Q: The target is a bacterial YlxP-like protein: MIVGIANIKLKFFTPHSLKEKRQIVKSLISKIMQHNVSVAEVGENDKWQLCELGIAAVGSDKKIVDSTFNSILKQIEQDGRAEIIDINIEIL
The starting antibody Fv, numbered sequentially along each chain: VH: QVQLVQSGAEVKKPGASVKVSCKASGYLFGWYLIHWVRQAPGQGLEWMGWIDARNGDTNYTQMFQGRVTMTRDTSISTAYMEVSRLRSDDTAVYYCARGQRVRPRSNRMDVWGKGTTVTVSS VL: QSALTQPPSASGSPGQSVTISCTGTSSNIGYGDSVSWYQQHPGKAPKLMIYEVSKRPSGVPDRFSGSKSGNTASLTVSGLQAEDEADYYCSSLDRSNRAVFGGGTKLTVL

Structure prediction before any mutation:
Amino acid sequence: MIVGIANIKLKFFTPHSLKEKRQIVKSLISKIMQHNVSVAEVGENDKWQLCELGIAAVGSDKKIVDSTFNSILKQIEQDGRAEIIDINIEIL
Amino acid sequence: QVQLVQSGAEVKKPGASVKVSCKASGYLFGWYLIHWVRQAPGQGLEWMGWIDARNGDTNYTQMFQGRVTMTRDTSISTAYMEVSRLRSDDTAVYYCARGQRVRPRSNRMDVWGKGTTVTVSS
Amino acid sequence: QSALTQPPSASGSPGQSVTISCTGTSSNIGYGDSVSWYQQHPGKAPKLMIYEVSKRPSGVPDRFSGSKSGNTASLTVSGLQAEDEADYYCSSLDRSNRAVFGGGTKLTVL
């Protein structure tokens, strides 16, 4: 059993309030959850231009966990509402 | 754990080529740059270039133009740096270092290999 | 000949502060906020201490601080400890995102 964790920092350009930011974050979390992972906002909660997501994935081997995180990162990039400004991934 | 593991020491004659490998583990290789930095004995750090691990694009310092080639193999999370037409003043420790692809202007080489000693002697 | 100029040496006593300068041009240090600082102990790989002029990576003590003014960047090490004795290199990007390093400063803790 392989466990991976990711911390991803995002910057938003379009929201003008915390309410608008939270709508985007909630939408992204919903999409990320479809990869069968645990995900939550874990930082920058009070900032309307910033978000830190924490993600945990489980797989039978490292390749599966890496593929999951790669797919998630590509999904965020293709969504286009957020810029990825930092990526920190650890395989436990 | 995030780490970069480099190939072993090399001894070469002038005019030969050397290819150093840098295997990444513990992170998503294709979402970062790999920098190459060398250090001659008793001297400072000298930046050689970077490779984008996702698409293979390179950016070399002009001093090495035409003599350095950086490549990578994403299937094994490994970057390579080759210096051709070696001279005695290419004797150095060659480091690989992880750089930020998503924010390249941060100049953040945050994980380093232990270095590969290349000795060029006649 | 390094693209960035650092003093070749610096020294201080335990508990004191030392500042290491790094001077470049408007095309590197003066262009954006790309200054980083690296610590290197003998026989070891460099370690990132500061990036984007003043940001510290996780695990770097807050007694390490960075700043810049115009074309000159500074690393300040306060509360000097014996383990701070090392070589320190500044780095910046040029306009083409190529990195350049300073010549290095040997910091001695007296």
All structures and binding effects here come from computation, not measurement.

What does heavy-chain W31->V do?

A: This CDR-H1 tryptophan hydrogen-bonds to target N70 and rests against L73, K74, E77 and I87. Predicted affinity falls, and no reliable pose emerges. Valine probably cannot cover that surface, and its side chain offers no hydrogen bond.

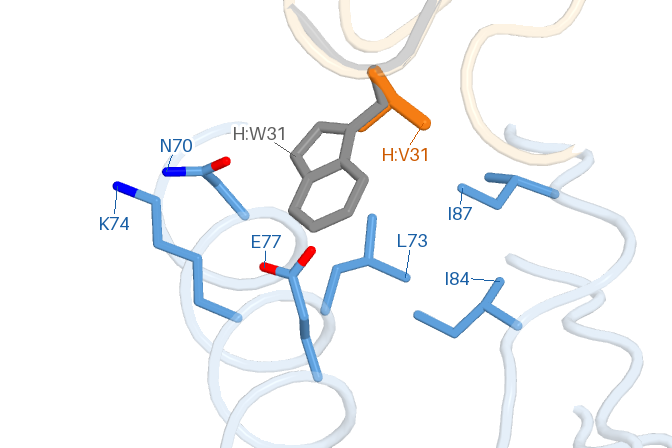
Heavy-chain W31->V on the parent's pose near target N70 and L73, with the old side chain gray, the new orange and target residues blue. The close-ups each come from a single predicted structure, whose polar contacts are dashed; the description keeps to bonds found in a majority of the models.

Q: And heavy-chain Y32->H/V102->T/R103->Y?

A: Y32 hydrogen-bonds to target I87's backbone. In CDR-H3, V102 contacts target I84 and I85, and R103 contacts I85. The variant comes out ahead in the prediction and becomes the parent sequence. T102 hydrogen-bonds to I85's backbone, H32 only grazes I87, and Y103 has no stable contact. No single mutation can be credited.

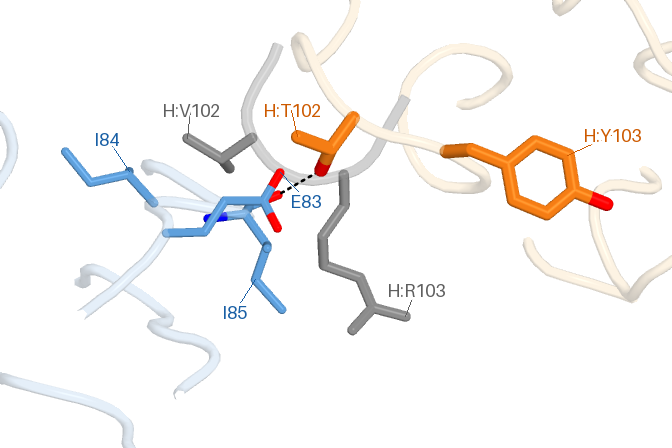
Heavy-chain V102->T/R103->Y near target E83, I84 and I85, with the old binder on the new pose.

Q: What about heavy-chain Q100->N?

A: Q100 hydrogen-bonds to target D86 and the I87 backbone. The mutation brings a predicted gain and is kept. N100 bonds to target I85's backbone instead, and heavy-chain T102 to I84's. The shorter amide may seat the loop better along this strand.

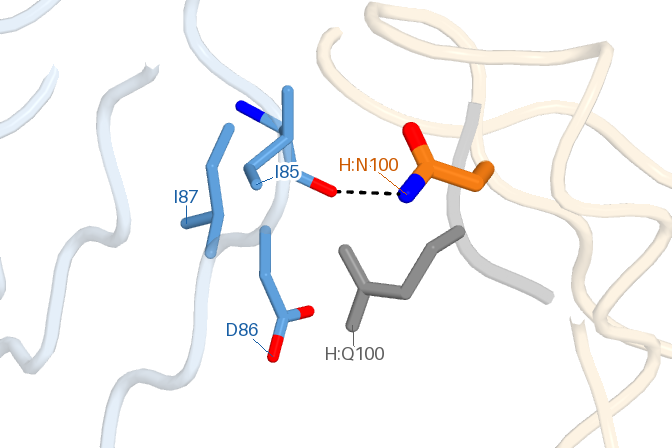
Heavy-chain Q100->N beside target I85, D86 and I87.

Q: Heavy-chain Y103->R?

A: Y103 now lies against target E83 and I85. The predicted loss is large. Arginine touches only I85, and heavy-chain N100 loses its backbone bond, suggesting that tyrosine supports this loop arrangement.

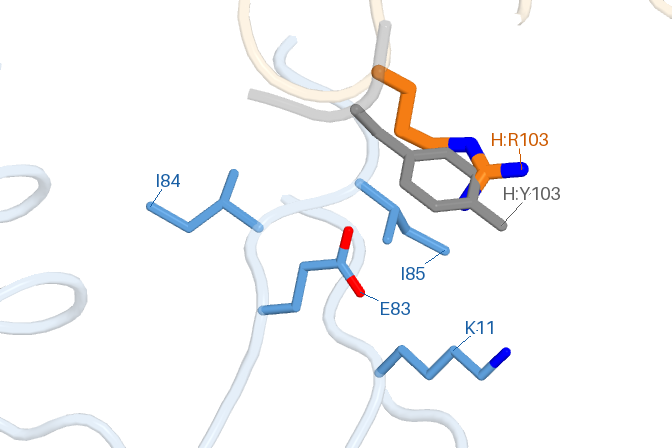
Heavy-chain Y103->R near target E83 and I85.

Q: How about heavy-chain H32->F/Y103->R with light-chain N97->D?

A: H32 grazes target I87, Y103 contacts E83 and I85, and N97, in CDR-L3, has no stable contact. Predicted affinity falls sharply, with no dependable pose. Y103->R is costly alone in this parent, so the others cannot be judged.

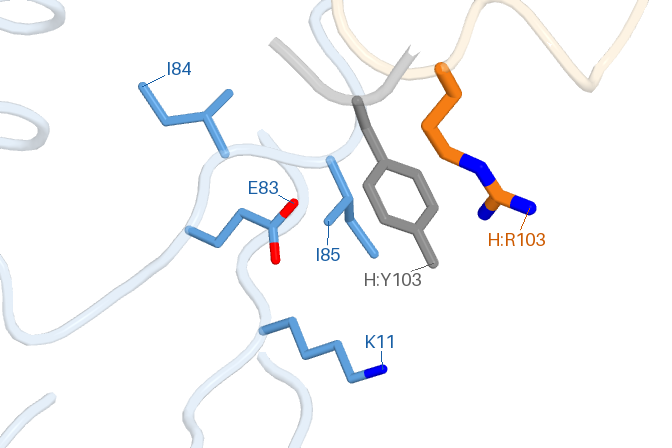
Heavy-chain Y103->R near target K11, E83 and I85.

Q: And heavy-chain H32->Y/T102->L/Y103->R?

A: Besides those H32 and Y103 contacts, this affects T102, which touches target I84 and bonds to its backbone. The variant comes out far behind in the prediction, its pose uncertain. Leucine cannot make threonine's side-chain bond, but Y103->R might explain the loss by itself.

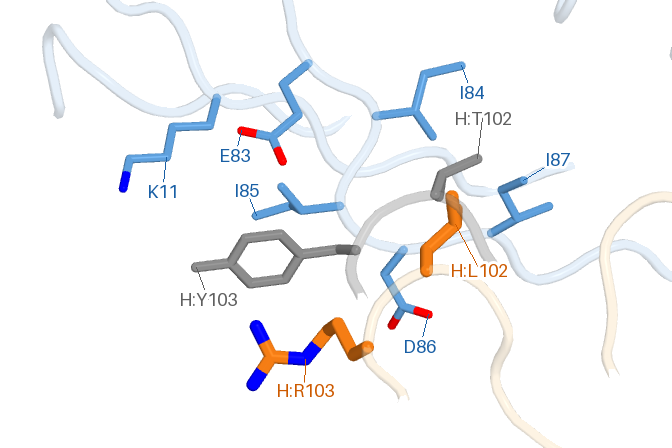
Heavy-chain T102->L/Y103->R near target E83, I84 and I85.

Q: What about heavy-chain Y27->R/T102->V with light-chain S58->R?

A: Neither Y27, in CDR-H1, nor S58, in CDR-L2, holds a stable contact, while T102 bonds to target I84's backbone. Predicted affinity rises, and all three carry forward. The pose shifts: R27 hydrogen-bonds to target S67, V102 lies along I85, D86 and I87, and R58 touches I5 and forms a salt bridge with E90. The wider footprint may help, though the contributions are not separated.

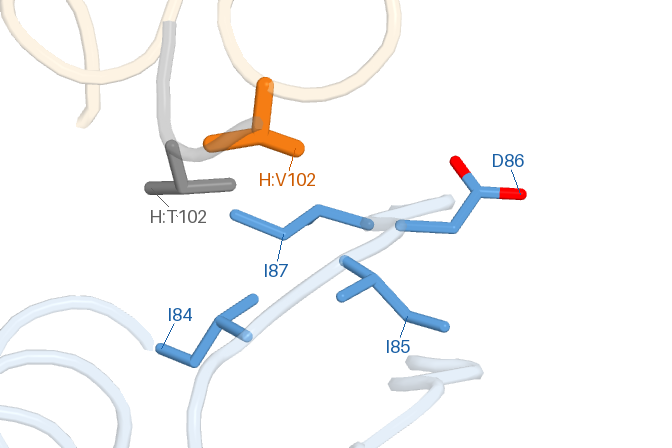
Heavy-chain T102->V beside target I84 through I87.

Q: Heavy-chain W31->R?

A: W31 retains its earlier contacts and now also reaches target I84. The result is a large predicted loss. Arginine pairs with target E77 and touches L73, but gives up the N70 bond and most of the packing. Charge apparently cannot replace the broad ring.

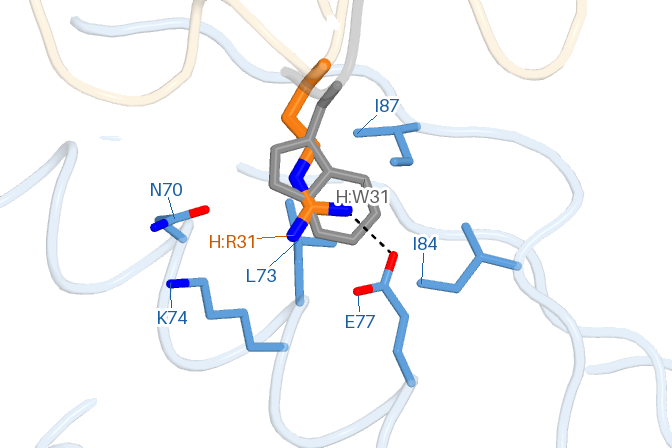
Heavy-chain W31->R near target N70, L73 and E77.

Q: What does heavy-chain Y103->R do in this parent?

A: Y103 now rests against target D86. Here the mutation gives a predicted gain and is retained. Arginine also contacts D86, and heavy-chain L28 adds a backbone bond to target D66. The shifted pose may let a positive charge benefit from acidic D86, although no salt bridge appears. The same mutation can evidently act differently as its surroundings change.

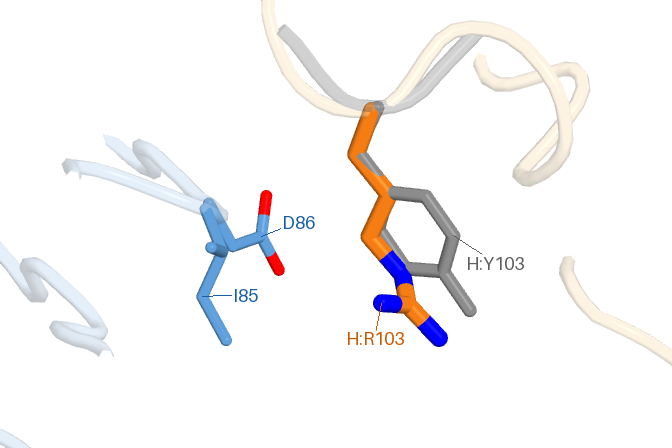
Heavy-chain Y103->R beside target I85 and D86.

Q: Light-chain R58->W?

A: R58 touches target I5 and pairs with E90. Predicted affinity falls. Tryptophan contacts I5 and L92 and bonds to E90 through its backbone, but the salt bridge disappears, as does the one between heavy-chain R108 and target D86. New hydrogen bonds to target N88 seemingly fail to compensate.

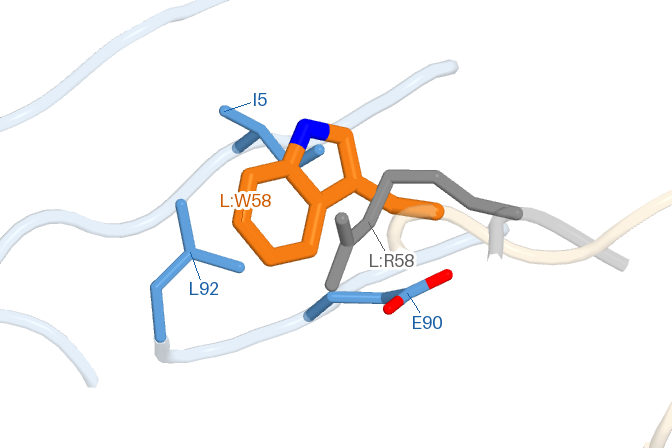
Light-chain R58->W near target I5, E90 and L92.

Q: And heavy-chain R103->W?

A: R103 sits against target D86. This variant lands far behind in the prediction. Tryptophan hardly reaches I85 or D86, and heavy-chain W31 loses target I84. A bulky, neutral ring probably fits poorly in this pose.

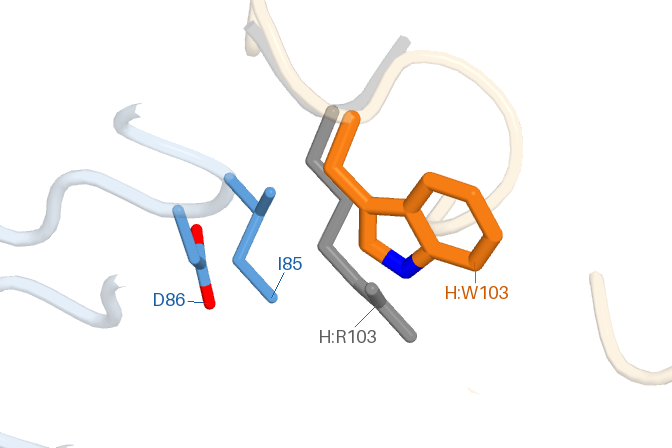
Heavy-chain R103->W beside target I85 and D86.

Q: Heavy-chain R27->F?

A: R27 now contacts target N70 and bonds to D66 through its backbone. Predicted affinity falls steeply, leaving no trustworthy pose. This polar stretch of helix may suit a flexible, charged side chain better than an aromatic ring.

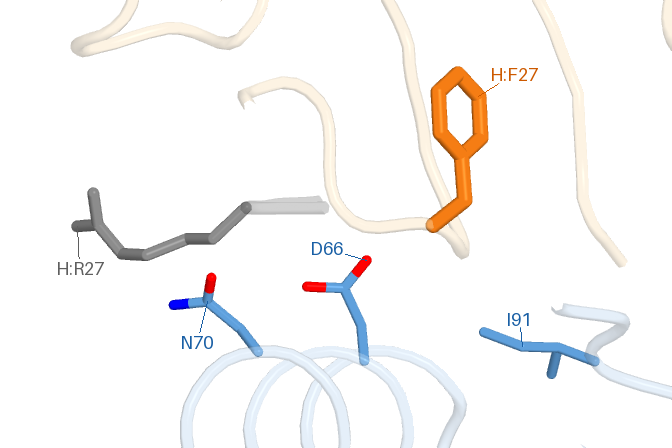
Heavy-chain R27->F on the parent's pose near target D66 and N70.

Q: How does heavy-chain L28->T fare?

A: L28 contacts target D66, F69, N70 and I89, with a backbone bond to D66. Predicted affinity rises, making this the parent sequence. Threonine preserves those contacts and adds a side-chain hydrogen bond to D66, the likely source of the gain.

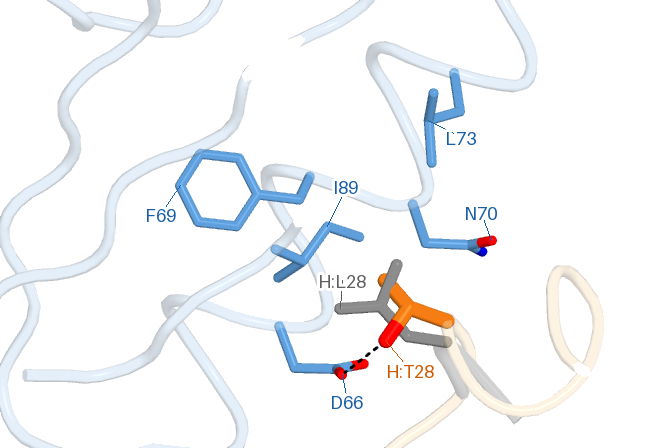
Heavy-chain L28->T among target D66, F69, N70 and I89.

Q: Heavy-chain R54->P?

A: R54, in CDR-H2, forms a salt bridge with target E77. A large predicted loss follows, without a reliable pose. Proline removes the charge and may also distort the loop.

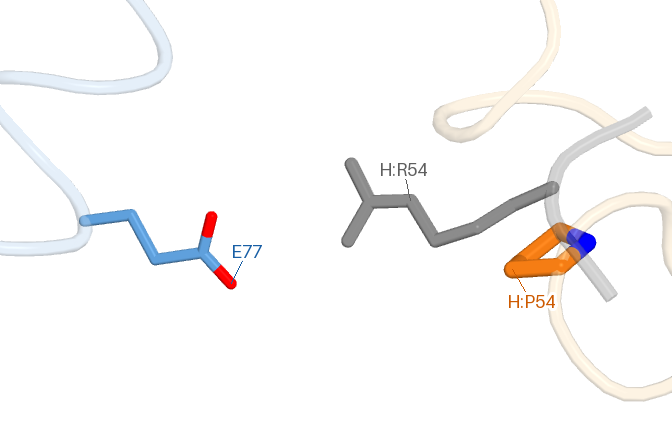
Heavy-chain R54->P on the parent's pose near target E77.

Q: What about heavy-chain N100->G?

A: N100 now hydrogen-bonds to target D86 and the I87 backbone. The variant comes out behind in the prediction. Glycine loses both bonds, and heavy-chain R101 takes over much of V102's contact with the strand. The amide probably holds the loop in register.

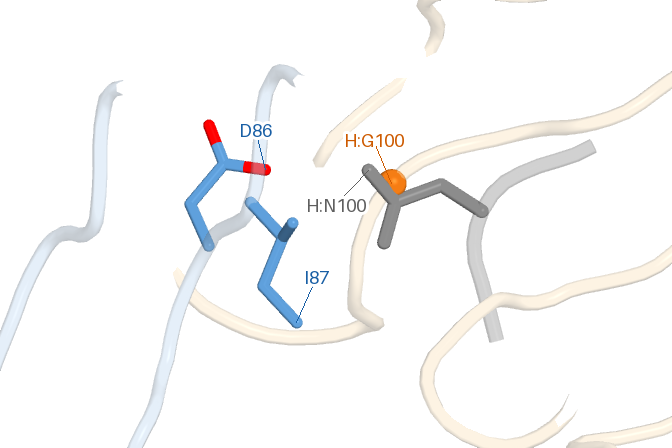
Heavy-chain N100->G beside target D86 and I87.

Q: Light-chain R58->L?

A: R58 still touches target I5 and pairs with E90. This is a predicted loss. Leucine contacts E90 but loses I5 and the salt bridge. As with tryptophan, the missing charge is a likely cause.

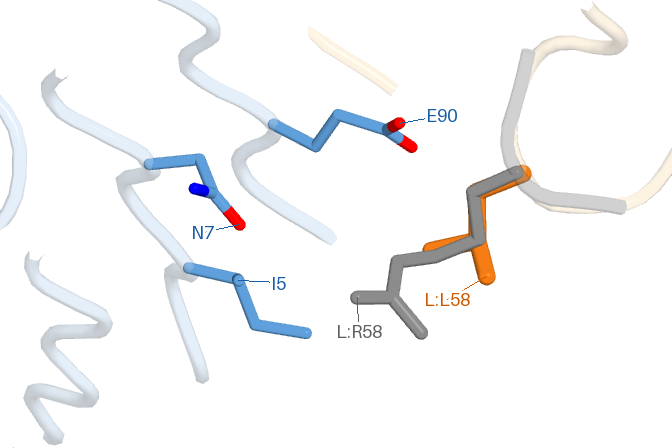
Light-chain R58->L near target I5 and E90.

Q: And heavy-chain G26->K/H32->L with light-chain R58->L?

A: G26 skims target D66, H32 skims I87 and I89, and R58 holds I5 and E90. Predicted affinity falls a long way. The pose is different, with K26 and L32 lacking stable contacts and L58 against target L50. R58->L alone costs less, so the heavy-chain pair probably adds to the loss.

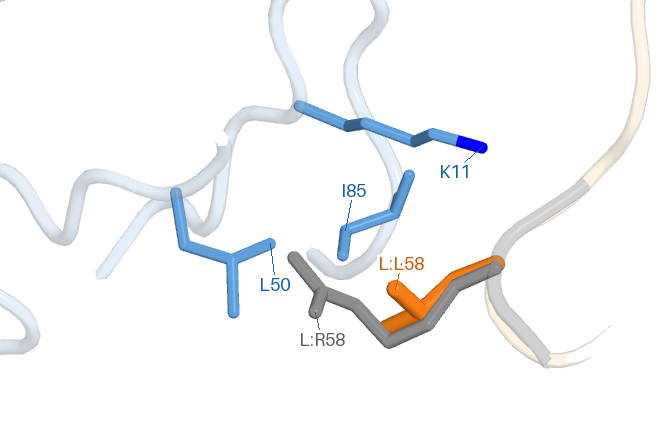
Light-chain R58->L near target L50, with the old binder on the new pose.

Q: Which design is best overall?

A: The one carrying heavy-chain Y27->R/L28->T/Y32->H/Q100->N and light-chain S58->R, with heavy-chain V102 and R103 back as they began. It comes out far ahead of the start in the prediction, with a confidently modelled interface.

Its sequence: VH: QVQLVQSGAEVKKPGASVKVSCKASGRTFGWHLIHWVRQAPGQGLEWMGWIDARNGDTNYTQMFQGRVTMTRDTSISTAYMEVSRLRSDDTAVYYCARGNRVRPRSNRMDVWGKGTTVTVSS VL: QSALTQPPSASGSPGQSVTISCTGTSSNIGYGDSVSWYQQHPGKAPKLMIYEVSKRPRGVPDRFSGSKSGNTASLTVSGLQAEDEADYYCSSLDRSNRAVFGGGTKLTVL

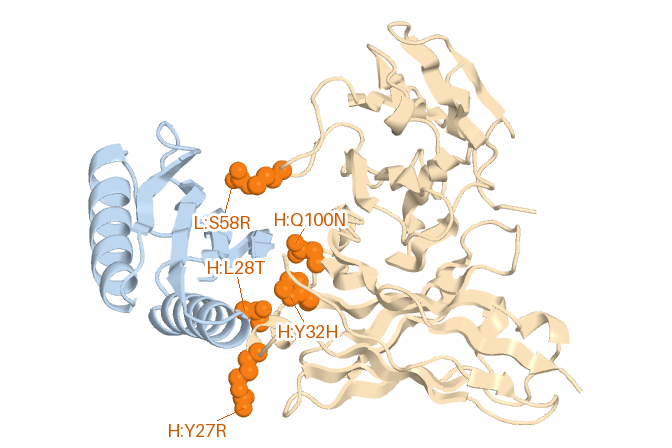
The final complex, with the target pale blue, the binder pale orange and side chains that differ from the start as orange spheres.

Q: What does this target want from a binder?

A: The predictions favor covering both the target's D66 to E77 helix and its I84 to I91 strand. At the helix, they favor heavy-chain W31 for broad packing and its N70 bond, a small hydroxyl at heavy-chain 28 for D66, and arginine at heavy-chain 27. Along the strand, they favor a short amide at heavy-chain 100 for D86 and the I87 backbone, with V102 packing alongside.

The target's acidic residues call for arginines in these models: heavy-chain R54 for E77, heavy-chain R108 and, depending on the pose, R103 for D86, and light-chain R58 for E90. The predictions argue against replacing heavy-chain W31 with a small or charged residue, removing the heavy-chain N100 amide, or trading these arginines for hydrophobic side chains in the final pose.